Variants of an antibody Fv against a RelE/ParE family toxin

The target is a RelE/ParE family toxin from a type II toxin-antitoxin system in Hyphomicrobiales. The site spans a helical region near its N-terminus, a strand near its C-terminus, and neighbouring loops rich in arginine.

Target sequence: MKRRSIIYAPAAGDDLDWIYDTIAQAGTPAIASGFEQSIRAFCEGLEYGAERGTLHSELRQGLRTIGFARRVTVAFTVEDRRVVILRIFYGGRDWEADFG

Starting antibody Fv: VH: EVQLVQSGAEVKKPGESLKISCKGSGYTFTDYSIGWVRQMPGKGLEWMGIIFPANSNTRYSPSFQGQVTISADKSITTAYLQWSSLKASDTAMYYCARSEDVFVYDYWGQGTLVTVSS VL: DIVMTQTPLSSPVTLGQPASISCRSSQSLSERFGRIFLSWLQQRPGQPPRLLIYDGSDRASGVPDRFSGSGAGTDFTLKISRVEAEDVGVYYCMQSLQAPHTFGGGTKVEIK

Modelled complex:
């Protein structure tokens, strides 16, 4: 299997920060940290077999999404030597509008 | 099948201690949070706090901070609510409820009636 | 703390007729990614609360389609399209956007 490095775009970093803050406000910082770590572990798992998920070329050339847990959608592209995590959406609806 | 089974009704006097339990089954206990909710007789619902049993991290409502202790024993898939010194105003029904993401409480225990009277 | 205001306090309804329950929050519960941190609970007489609706409009498992939730921002509505005898009870809205999680005061639905 081809190994690729995982790169988080700035917008994906902002998404993770928002997810952390939202869970910490509703629960605790420890719960928020654990969930963020699980998202990061999932994304790091794309270093092998990255050509997964659903291709959305109608929204953006090479755009893929894949679900993680009940409410997380990871949007990414696959390059020769790296996977670029573009966005991490949490909850539910209207994520497609961010690629319009 | 997911179940939350709570300990039985309690009749206590002011000043006594009490620990009530909520046993989860039919799911991976450490993947979920457990919240506690009070319902005083004839009144609505009040959120008391939440625990994540995997690491025992807790958050209390300010109204209940210092008044109760929320804890869990993940080895027997059980969460607890306890008082060191009960008051008559603690007379209420107490519910536990689980949440996957801290936002949605999808399964509720049957409730534990606590009656505190002299 | 986010204050949840629920109306009416009581909703006597003829069997087979609709019921509508309003809930207002002191802050927006609609957040980034379109998620709505509002739930509706049903408490039948002598029973624990039961989740009916989560995320503003999503029905929980096993909940009949006569129950629907709508709204965004600070204004939310639970509707029962045709009230049945088993729908008698108290209905609560609940926000979970931030701790402490808070509930509306409840709406009693009863058959007149």
């Amino acid at each position: 299997m081809k190994r690729r490095s995982i790169i988080y775009a700035p917008a994906a970093g902002d998404d993770l920060d928002w997810i952390y803050d939202t869970i910490a406000q509703a629960g605790t910082p420890a719960i928020a940290s654990g969930f963020e770590q699980s998202i990061r572990a999932f994304c790091e798992g794309l270093e092998y077999g990255a050509e997964r998920g659903t291709l959305h070329s109608e929204l953006r050339q090479g755009l893929r999404t894949i679900g993680f847990a009940r409410r997380v959608t990871v949007a990414f592209t696959v390059e020769d030597r790296r996977v670029v995590i573009l966005r991490i959406f949490y909850g539910g609806r209207d994520w497609e509008a961010d690629f319009g | 099948e997911v179940q939350l089974v709570q300990s039985g009704a309690e009749v206590k006097k002011p000043g006594e201690s009490l620990k009530i339990s909520c046993k989860g089954s039919g799911y991976t206990f450490t993947d979920y949070s457990i919240g506690w909710v009070r319902q005083m007789p004839g009144k609505g619902l009040e959120w008391m706090g939440i625990i994540f049993p995997a690491n025992s991290n807790t958050r209390y409502s300010p109204s209940f901070q210092g008044q109760v202790t929320i804890s869990a024993d993940k080895s027997i898939t059980t969460a607890y609510l306890q008082w060191s010194s009960l008051k008559a105003s603690d007379t209420a029904m107490y519910y536990c409820a689980r949440s996957e993401d801290v936002f949605v409480y999808d399964y509720w225990g049957q409730g534990t009636l606590v009656t505190v009277s002299s | 703390d986010i204050v949840m205001t629920q109306t009416p306090l009581s909703s006597p309804v003829t069997l087979g007729q609709p019921a509508s329950i309003s809930c207002r929050s002191s802050q927006s519960l609609s957040e980034r990614f379109g998620r709505i941190f509002l739930s509706w609970l049903q408490q039948r007489p002598g029973q624990p609360p039961r989740l009916l609706i989560y995320d503003g409009s999503d029905r929980a498992s096993g909940v009949p389609d006569r129950f629907s939730g709508s709204g965004a921002g600070t204004d939310f509505t639970l509707k029962i399209s045709r009230v049945e005898a088993e729908d008698v009870g108290v209905y609560y809205c609940m926000q979970s956007l931030q701790a402490p999680h808070t509930f509306g005061g409840g709406t009693k639905v009863e058959i007149k």

Every structure and outcome here is computed rather than measured, with effects on binding predicted from modelled interfaces. Residues are numbered sequentially along each chain, not by an antibody numbering scheme.

In the starting model, heavy-chain CDR-H2 and light-chain CDR-L3 meet the target between Ala24 and Ile31. CDR-H3 reaches from the helical region to target Arg70 and Arg71, CDR-L1 covers target Trp18 and Tyr90, and CDR-L2 faces target Arg71 and Arg93. Each trial edits the running best, initially this design, and is compared with it.

Trial 1. Heavy-chain F52D is predicted to be beneficial. In CDR-H2, Phe52 rests against target Ile31, and the aspartate keeps that contact. A small, charged side chain is an unusual improvement over an aromatic ring beside isoleucine, and the contacts do not explain the gain. The edit is carried forward.

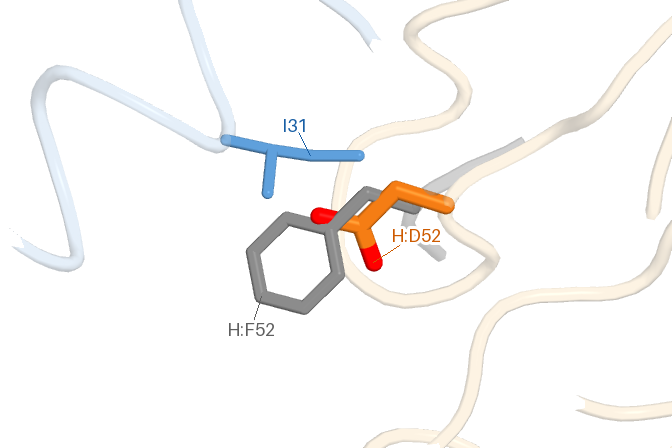
Heavy-chain F52D beside target Ile31, with the old side chain in gray, the new one in orange and the target in blue. Only one of the repeated predictions is pictured each time, with dashes for its possible hydrogen bonds; the text counts only contacts that most of the models share.

Trial 2. Light-chain R32Y is expected to hurt. Arg32 in CDR-L1 forms a salt bridge with target Asp15 and lies against target Trp18, though it also sits near the like charge of target Arg87. Tyrosine retains only the Trp18 contact, and light-chain Phe37 loses its own contact with that ring. The salt bridge is probably worth more than any relief from repulsion, and Arg32 stays.

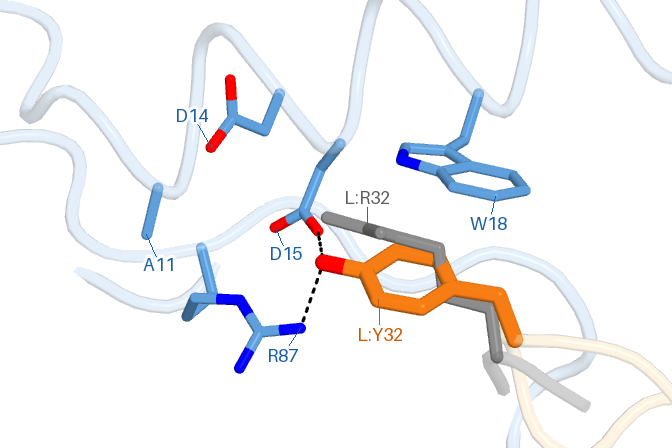
Light-chain R32Y with target Asp14, Asp15, Trp18 and Arg87.

Trial 3. Light-chain R32D is predicted to be strongly deleterious. The variant cannot be placed reliably on the target, so there are no new contacts to inspect. A plausible cause is charge reversal, which would turn the attraction to target Asp15 into repulsion. The running best is unchanged.

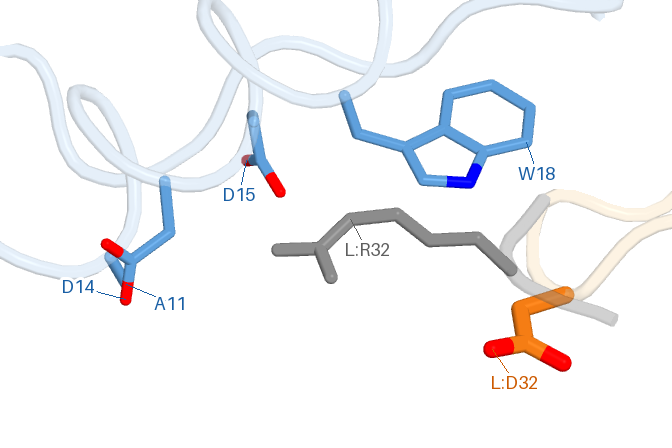
Light-chain R32D with target Ala11, Asp14, Asp15 and Trp18.

Trial 4. Light-chain A99M is expected to hurt badly. Ala99 in CDR-L3 makes a backbone-to-backbone hydrogen bond with target Gln25, whereas the methionine variant yields no trustworthy arrangement of the complex. Where main chains approach this closely, there may be too little room for a long side chain. Alanine is retained.

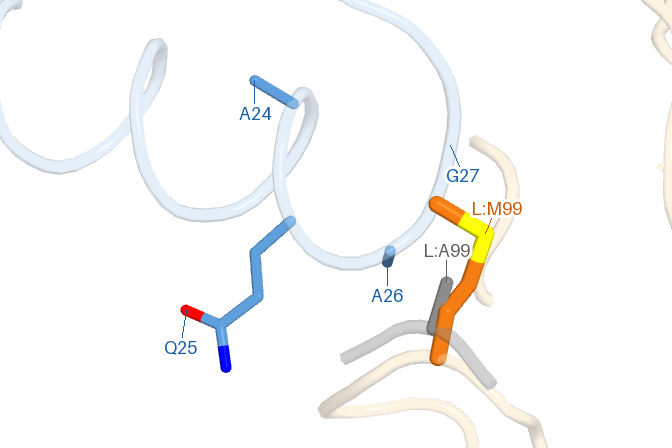
Light-chain A99M with target Ala24, Gln25, Ala26 and Gly27.

Trial 5. Light-chain R35K and A99V together are predicted to be deleterious. Arg35 in CDR-L1 hydrogen-bonds to target Tyr90 and touches target Gly91 and the similarly charged Arg71, while lysine merely leans on Tyr90. Val99 preserves the backbone bond to target Gln25 and adds contact with Ala26, and heavy-chain Asp101 gains contacts with target Arg71 and Tyr90. The cost could lie in arginine's lost interactions or in valine's branched shape, and neither edit is kept.

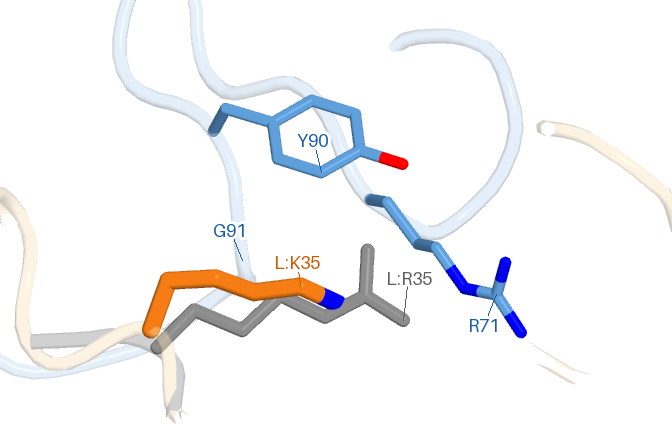
Light-chain R35K with target Arg71, Tyr90 and Gly91.

Trial 6. For light-chain E31G, the prediction is neutral. In the running best, this CDR-L1 glutamate has no persistent contact with the target, and glycine only grazes target Trp18. Removing a side chain that does little at the interface appears to cost little. The edit is not adopted.

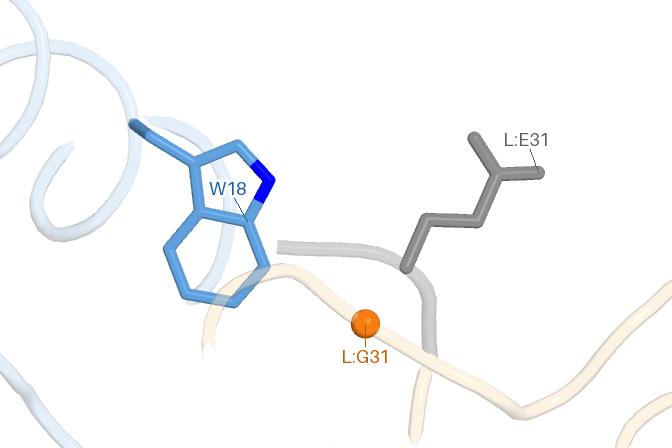
Light-chain E31G beside target Trp18.

Trial 7. Combining heavy-chain R59S with light-chain R35D is expected to hurt. Arg59 in CDR-H2 hydrogen-bonds to the target backbone at Ala24 and Gly27, but the shorter serine reaches only Gly27. Light-chain Asp35 removes the positive charge near target Arg71 and trades the Tyr90 hydrogen bond for one to the Gly92 backbone. Heavy-chain Glu100 and Asp101 gain contacts, but heavy-chain Val102 leaves target Gly27, and light-chain Phe33 leaves target Asp15 and Trp18. The losses may outweigh the better charge match, and both edits are dropped.

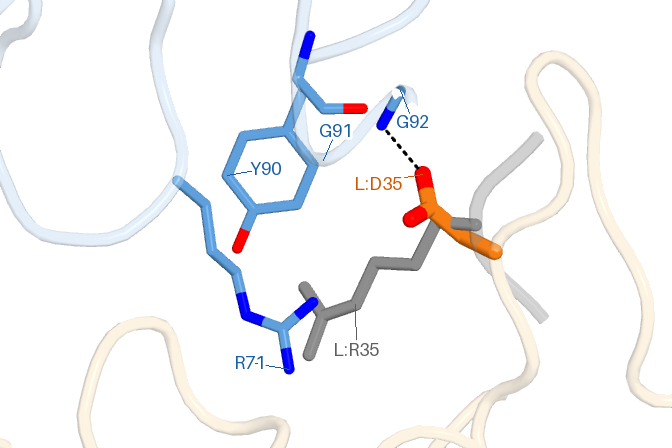
Light-chain R35D with target Arg71, Tyr90, Gly91 and Gly92.

Trial 8. Heavy-chain D52N with light-chain D58Y is predicted to be deleterious. Asn52 touches target Ile31 as aspartate does, and position 58 in CDR-L2 makes only glancing contact with target Arg93 before and after. The contacts therefore offer no explanation. Each edit removes a negative charge, which might matter against an arginine-rich site. Both aspartates remain.

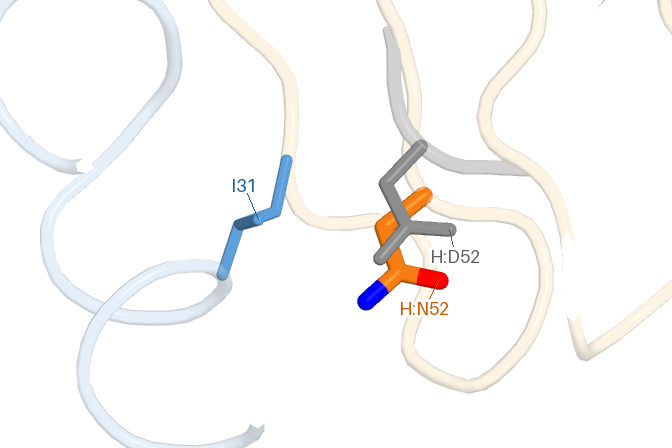
Heavy-chain D52N beside target Ile31.

Trial 9. Light-chain A99S is expected to make no appreciable difference. Serine maintains the backbone hydrogen bond with target Gln25 and adds nothing new. Taken with the methionine result, this suggests that the position works through its main chain and accommodates a small side chain. The running best keeps alanine.

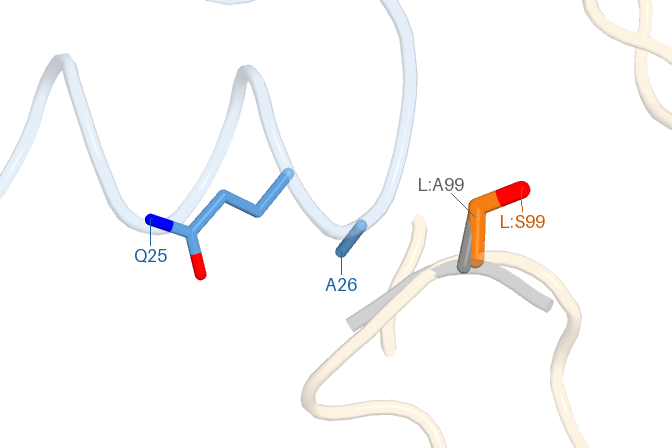
Light-chain A99S with target Gln25 and Ala26.

Trial 10. Heavy-chain S33A and D101T are predicted to be neutral as a pair. Ser33 in CDR-H1 just brushes target Ile31, and alanine makes no lasting contact. In CDR-H3, Thr101 gives up the salt bridge with target Arg71 but meets target Ile23, while neighbouring Glu100 settles against target Arg70. The new packing may offset the lost charge pair. Neither edit is carried forward.

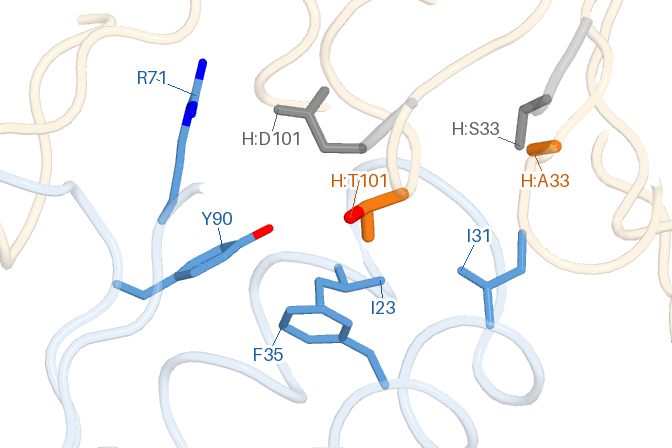
Heavy-chain D101T and S33A with target Ile23, Ile31, Phe35, Arg71 and Tyr90.

Trial 11. Heavy-chain V102I plus light-chain F33R is expected to hurt. In CDR-H3, isoleucine keeps valine's contacts with target Ala26 and Ile31 and exchanges Gly27 for Ile23. In CDR-L1, Phe33 nestles among target Asp15, Trp18, Ile19, Ile88, Phe89 and Tyr90. Arginine keeps Trp18 and forms a salt bridge with Asp15, but gives up the rest and approaches positively charged target Arg87. Light-chain Arg32 meanwhile loses Asp15 and Trp18, and heavy-chain Arg59 loses its bond to target Ala24. Lost aromatic packing is a likely cost, though the edits are not tested separately. Both are discarded.

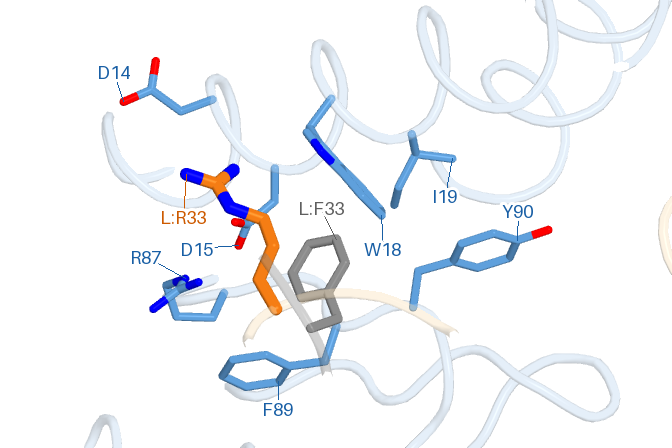
Light-chain F33R with target Asp15, Trp18, Ile19, Arg87, Phe89 and Tyr90.

Trial 12. For heavy-chain D101S and V102L, the predicted effect is strongly deleterious. Ser101 loses the salt bridge with target Arg71 and touches target Phe35. Leu102 abandons target Ala26, Gly27 and Ile31 for Phe35, Arg71 and Tyr90. Heavy-chain Phe103 moves off target Thr22 and Tyr90 and onto Gly27, and heavy-chain Arg59 lets go of target Ala24. Together the edits seem to displace CDR-H3 from its seat, and the running best stands.

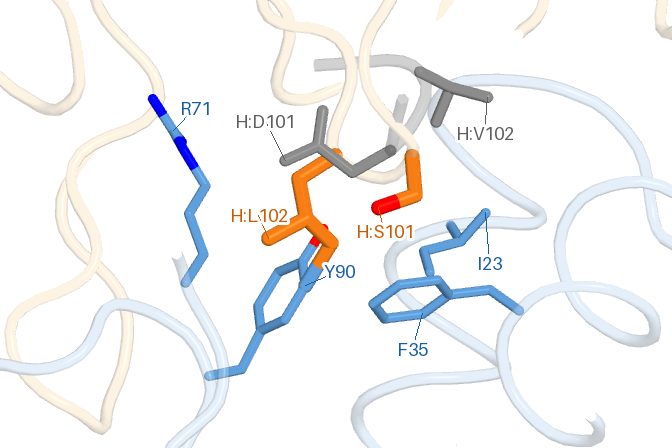
Heavy-chain V102L and D101S with target Ile23, Phe35, Arg71 and Tyr90, the old binder superimposed on the new pose.

Trial 13. Heavy-chain S33I with light-chain R35L is expected to help. Isoleucine turns serine's marginal contact with target Ile31 into nonpolar packing. Leucine forfeits arginine's hydrogen bond to target Tyr90, but removes the like charge beside target Arg71 and fits against Trp18, Tyr90 and Gly91. Heavy-chain Ile50 replaces Val102 against target Gly27, heavy-chain Arg59 gains target Thr28, and light-chain Phe37 loses target Trp18. Both edits put hydrophobic side chains on hydrophobic surfaces, which may explain the gain, although neither can be credited alone. Both enter the running best.

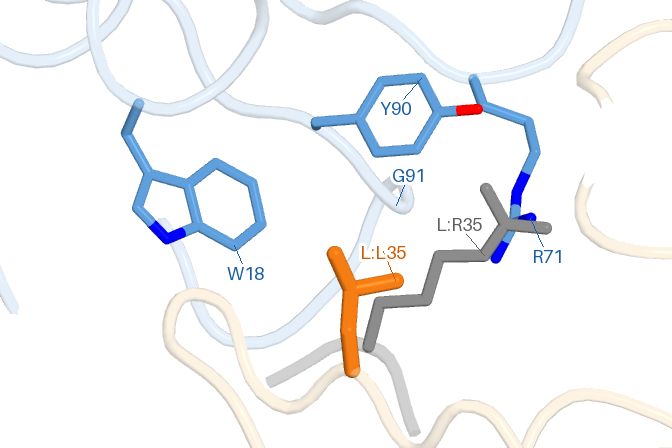
Light-chain R35L with target Trp18, Arg71, Tyr90 and Gly91.

Trial 14. Heavy-chain V104W and light-chain E31G are together predicted to be beneficial. Val104 in CDR-H3 scarcely reaches target Arg71, whereas tryptophan lies against it, offering a broad ring well suited to arginine. Glu31 now touches target Trp18, which glycine only skims. Elsewhere in the light chain, Gly34 gains a backbone hydrogen bond to target Arg93, Asp55 closes against that arginine, Phe37 regains target Trp18, and Leu35 loses target Gly91. Since E31G alone is neutral in trial 6, tryptophan is the likelier contributor, though glycine could act differently with Leu35 in its loop. Both edits are carried forward.

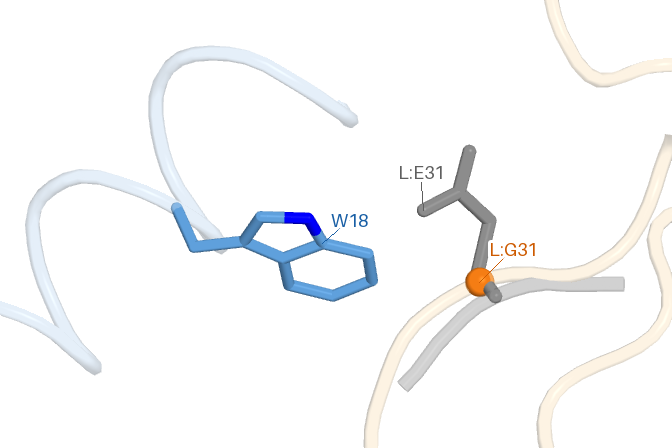
Light-chain E31G next to target Trp18.

Trial 15. Light-chain G34D is predicted to be neutral. Gly34 in CDR-L1 hydrogen-bonds through its backbone to target Arg93. Aspartate instead rests against that arginine without forming a salt bridge, and light-chain Arg32 gains a hydrogen bond to the backbone of target Asp14. The exchange appears roughly even, and glycine stays.

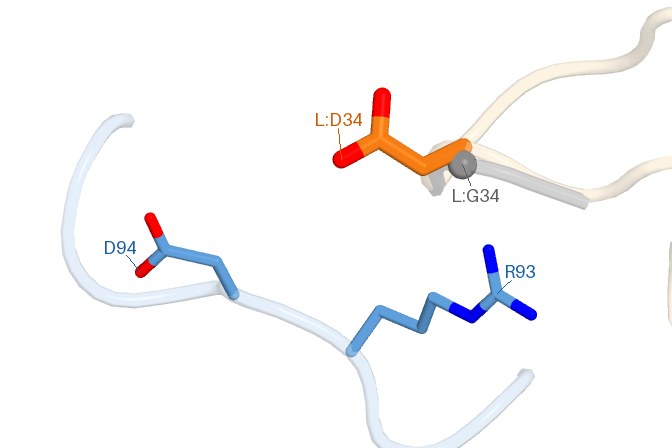
Light-chain G34D with target Arg93 and Asp94.

The best design overall comes from trial 14 and is predicted to be far better than the start. It carries heavy-chain S33I, F52D and V104W, and light-chain E31G and R35L.

Its sequence: VH: EVQLVQSGAEVKKPGESLKISCKGSGYTFTDYIIGWVRQMPGKGLEWMGIIDPANSNTRYSPSFQGQVTISADKSITTAYLQWSSLKASDTAMYYCARSEDVFWYDYWGQGTLVTVSS VL: DIVMTQTPLSSPVTLGQPASISCRSSQSLSGRFGLIFLSWLQQRPGQPPRLLIYDGSDRASGVPDRFSGSGAGTDFTLKISRVEAEDVGVYYCMQSLQAPHTFGGGTKVEIK

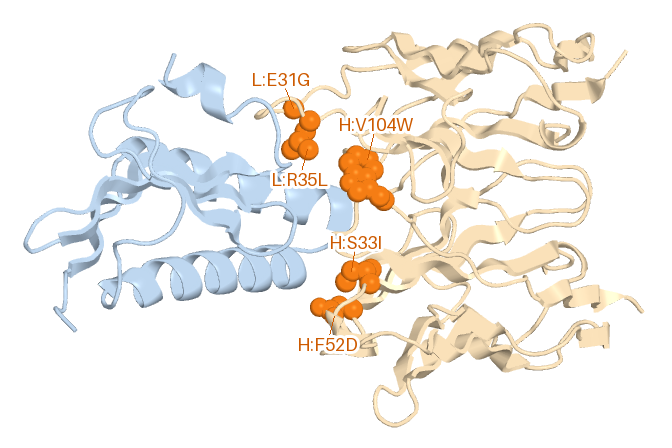
The whole final complex, with the target in pale blue, the binder in pale orange and side chains that differ from the start as orange spheres.

Against this target, the predictions favor nonpolar cover for the helical face and adjacent strand. Light-chain Phe33 and Leu35 cover target Trp18 and Tyr90, heavy-chain Ile33 and Val102 meet target Ile31, and heavy-chain Phe103 lies among target Thr22, Ile23, Ala26 and Tyr90. Heavy-chain position 52 is the unexplained exception, preferring aspartate to phenylalanine.

Around this core, the favored design pairs light-chain Arg32 with target Asp15, heavy-chain Glu100 and Asp101 with target Arg70 and Arg71, and light-chain Asp55 and Asp58 with target Arg93. Heavy-chain Trp104 adds an aromatic partner for Arg71. The target backbone from Ala24 to Gly27 is held by the long heavy-chain Arg59, light-chain His101 and a small residue, alanine or serine, at light-chain position 99.

The predictions most clearly disfavor an acid at light-chain position 32, a long side chain at light-chain position 99, and paired edits that shift CDR-H3. Charged replacements at light-chain positions 33 and 35 also fare poorly, although that evidence comes only from combined edits.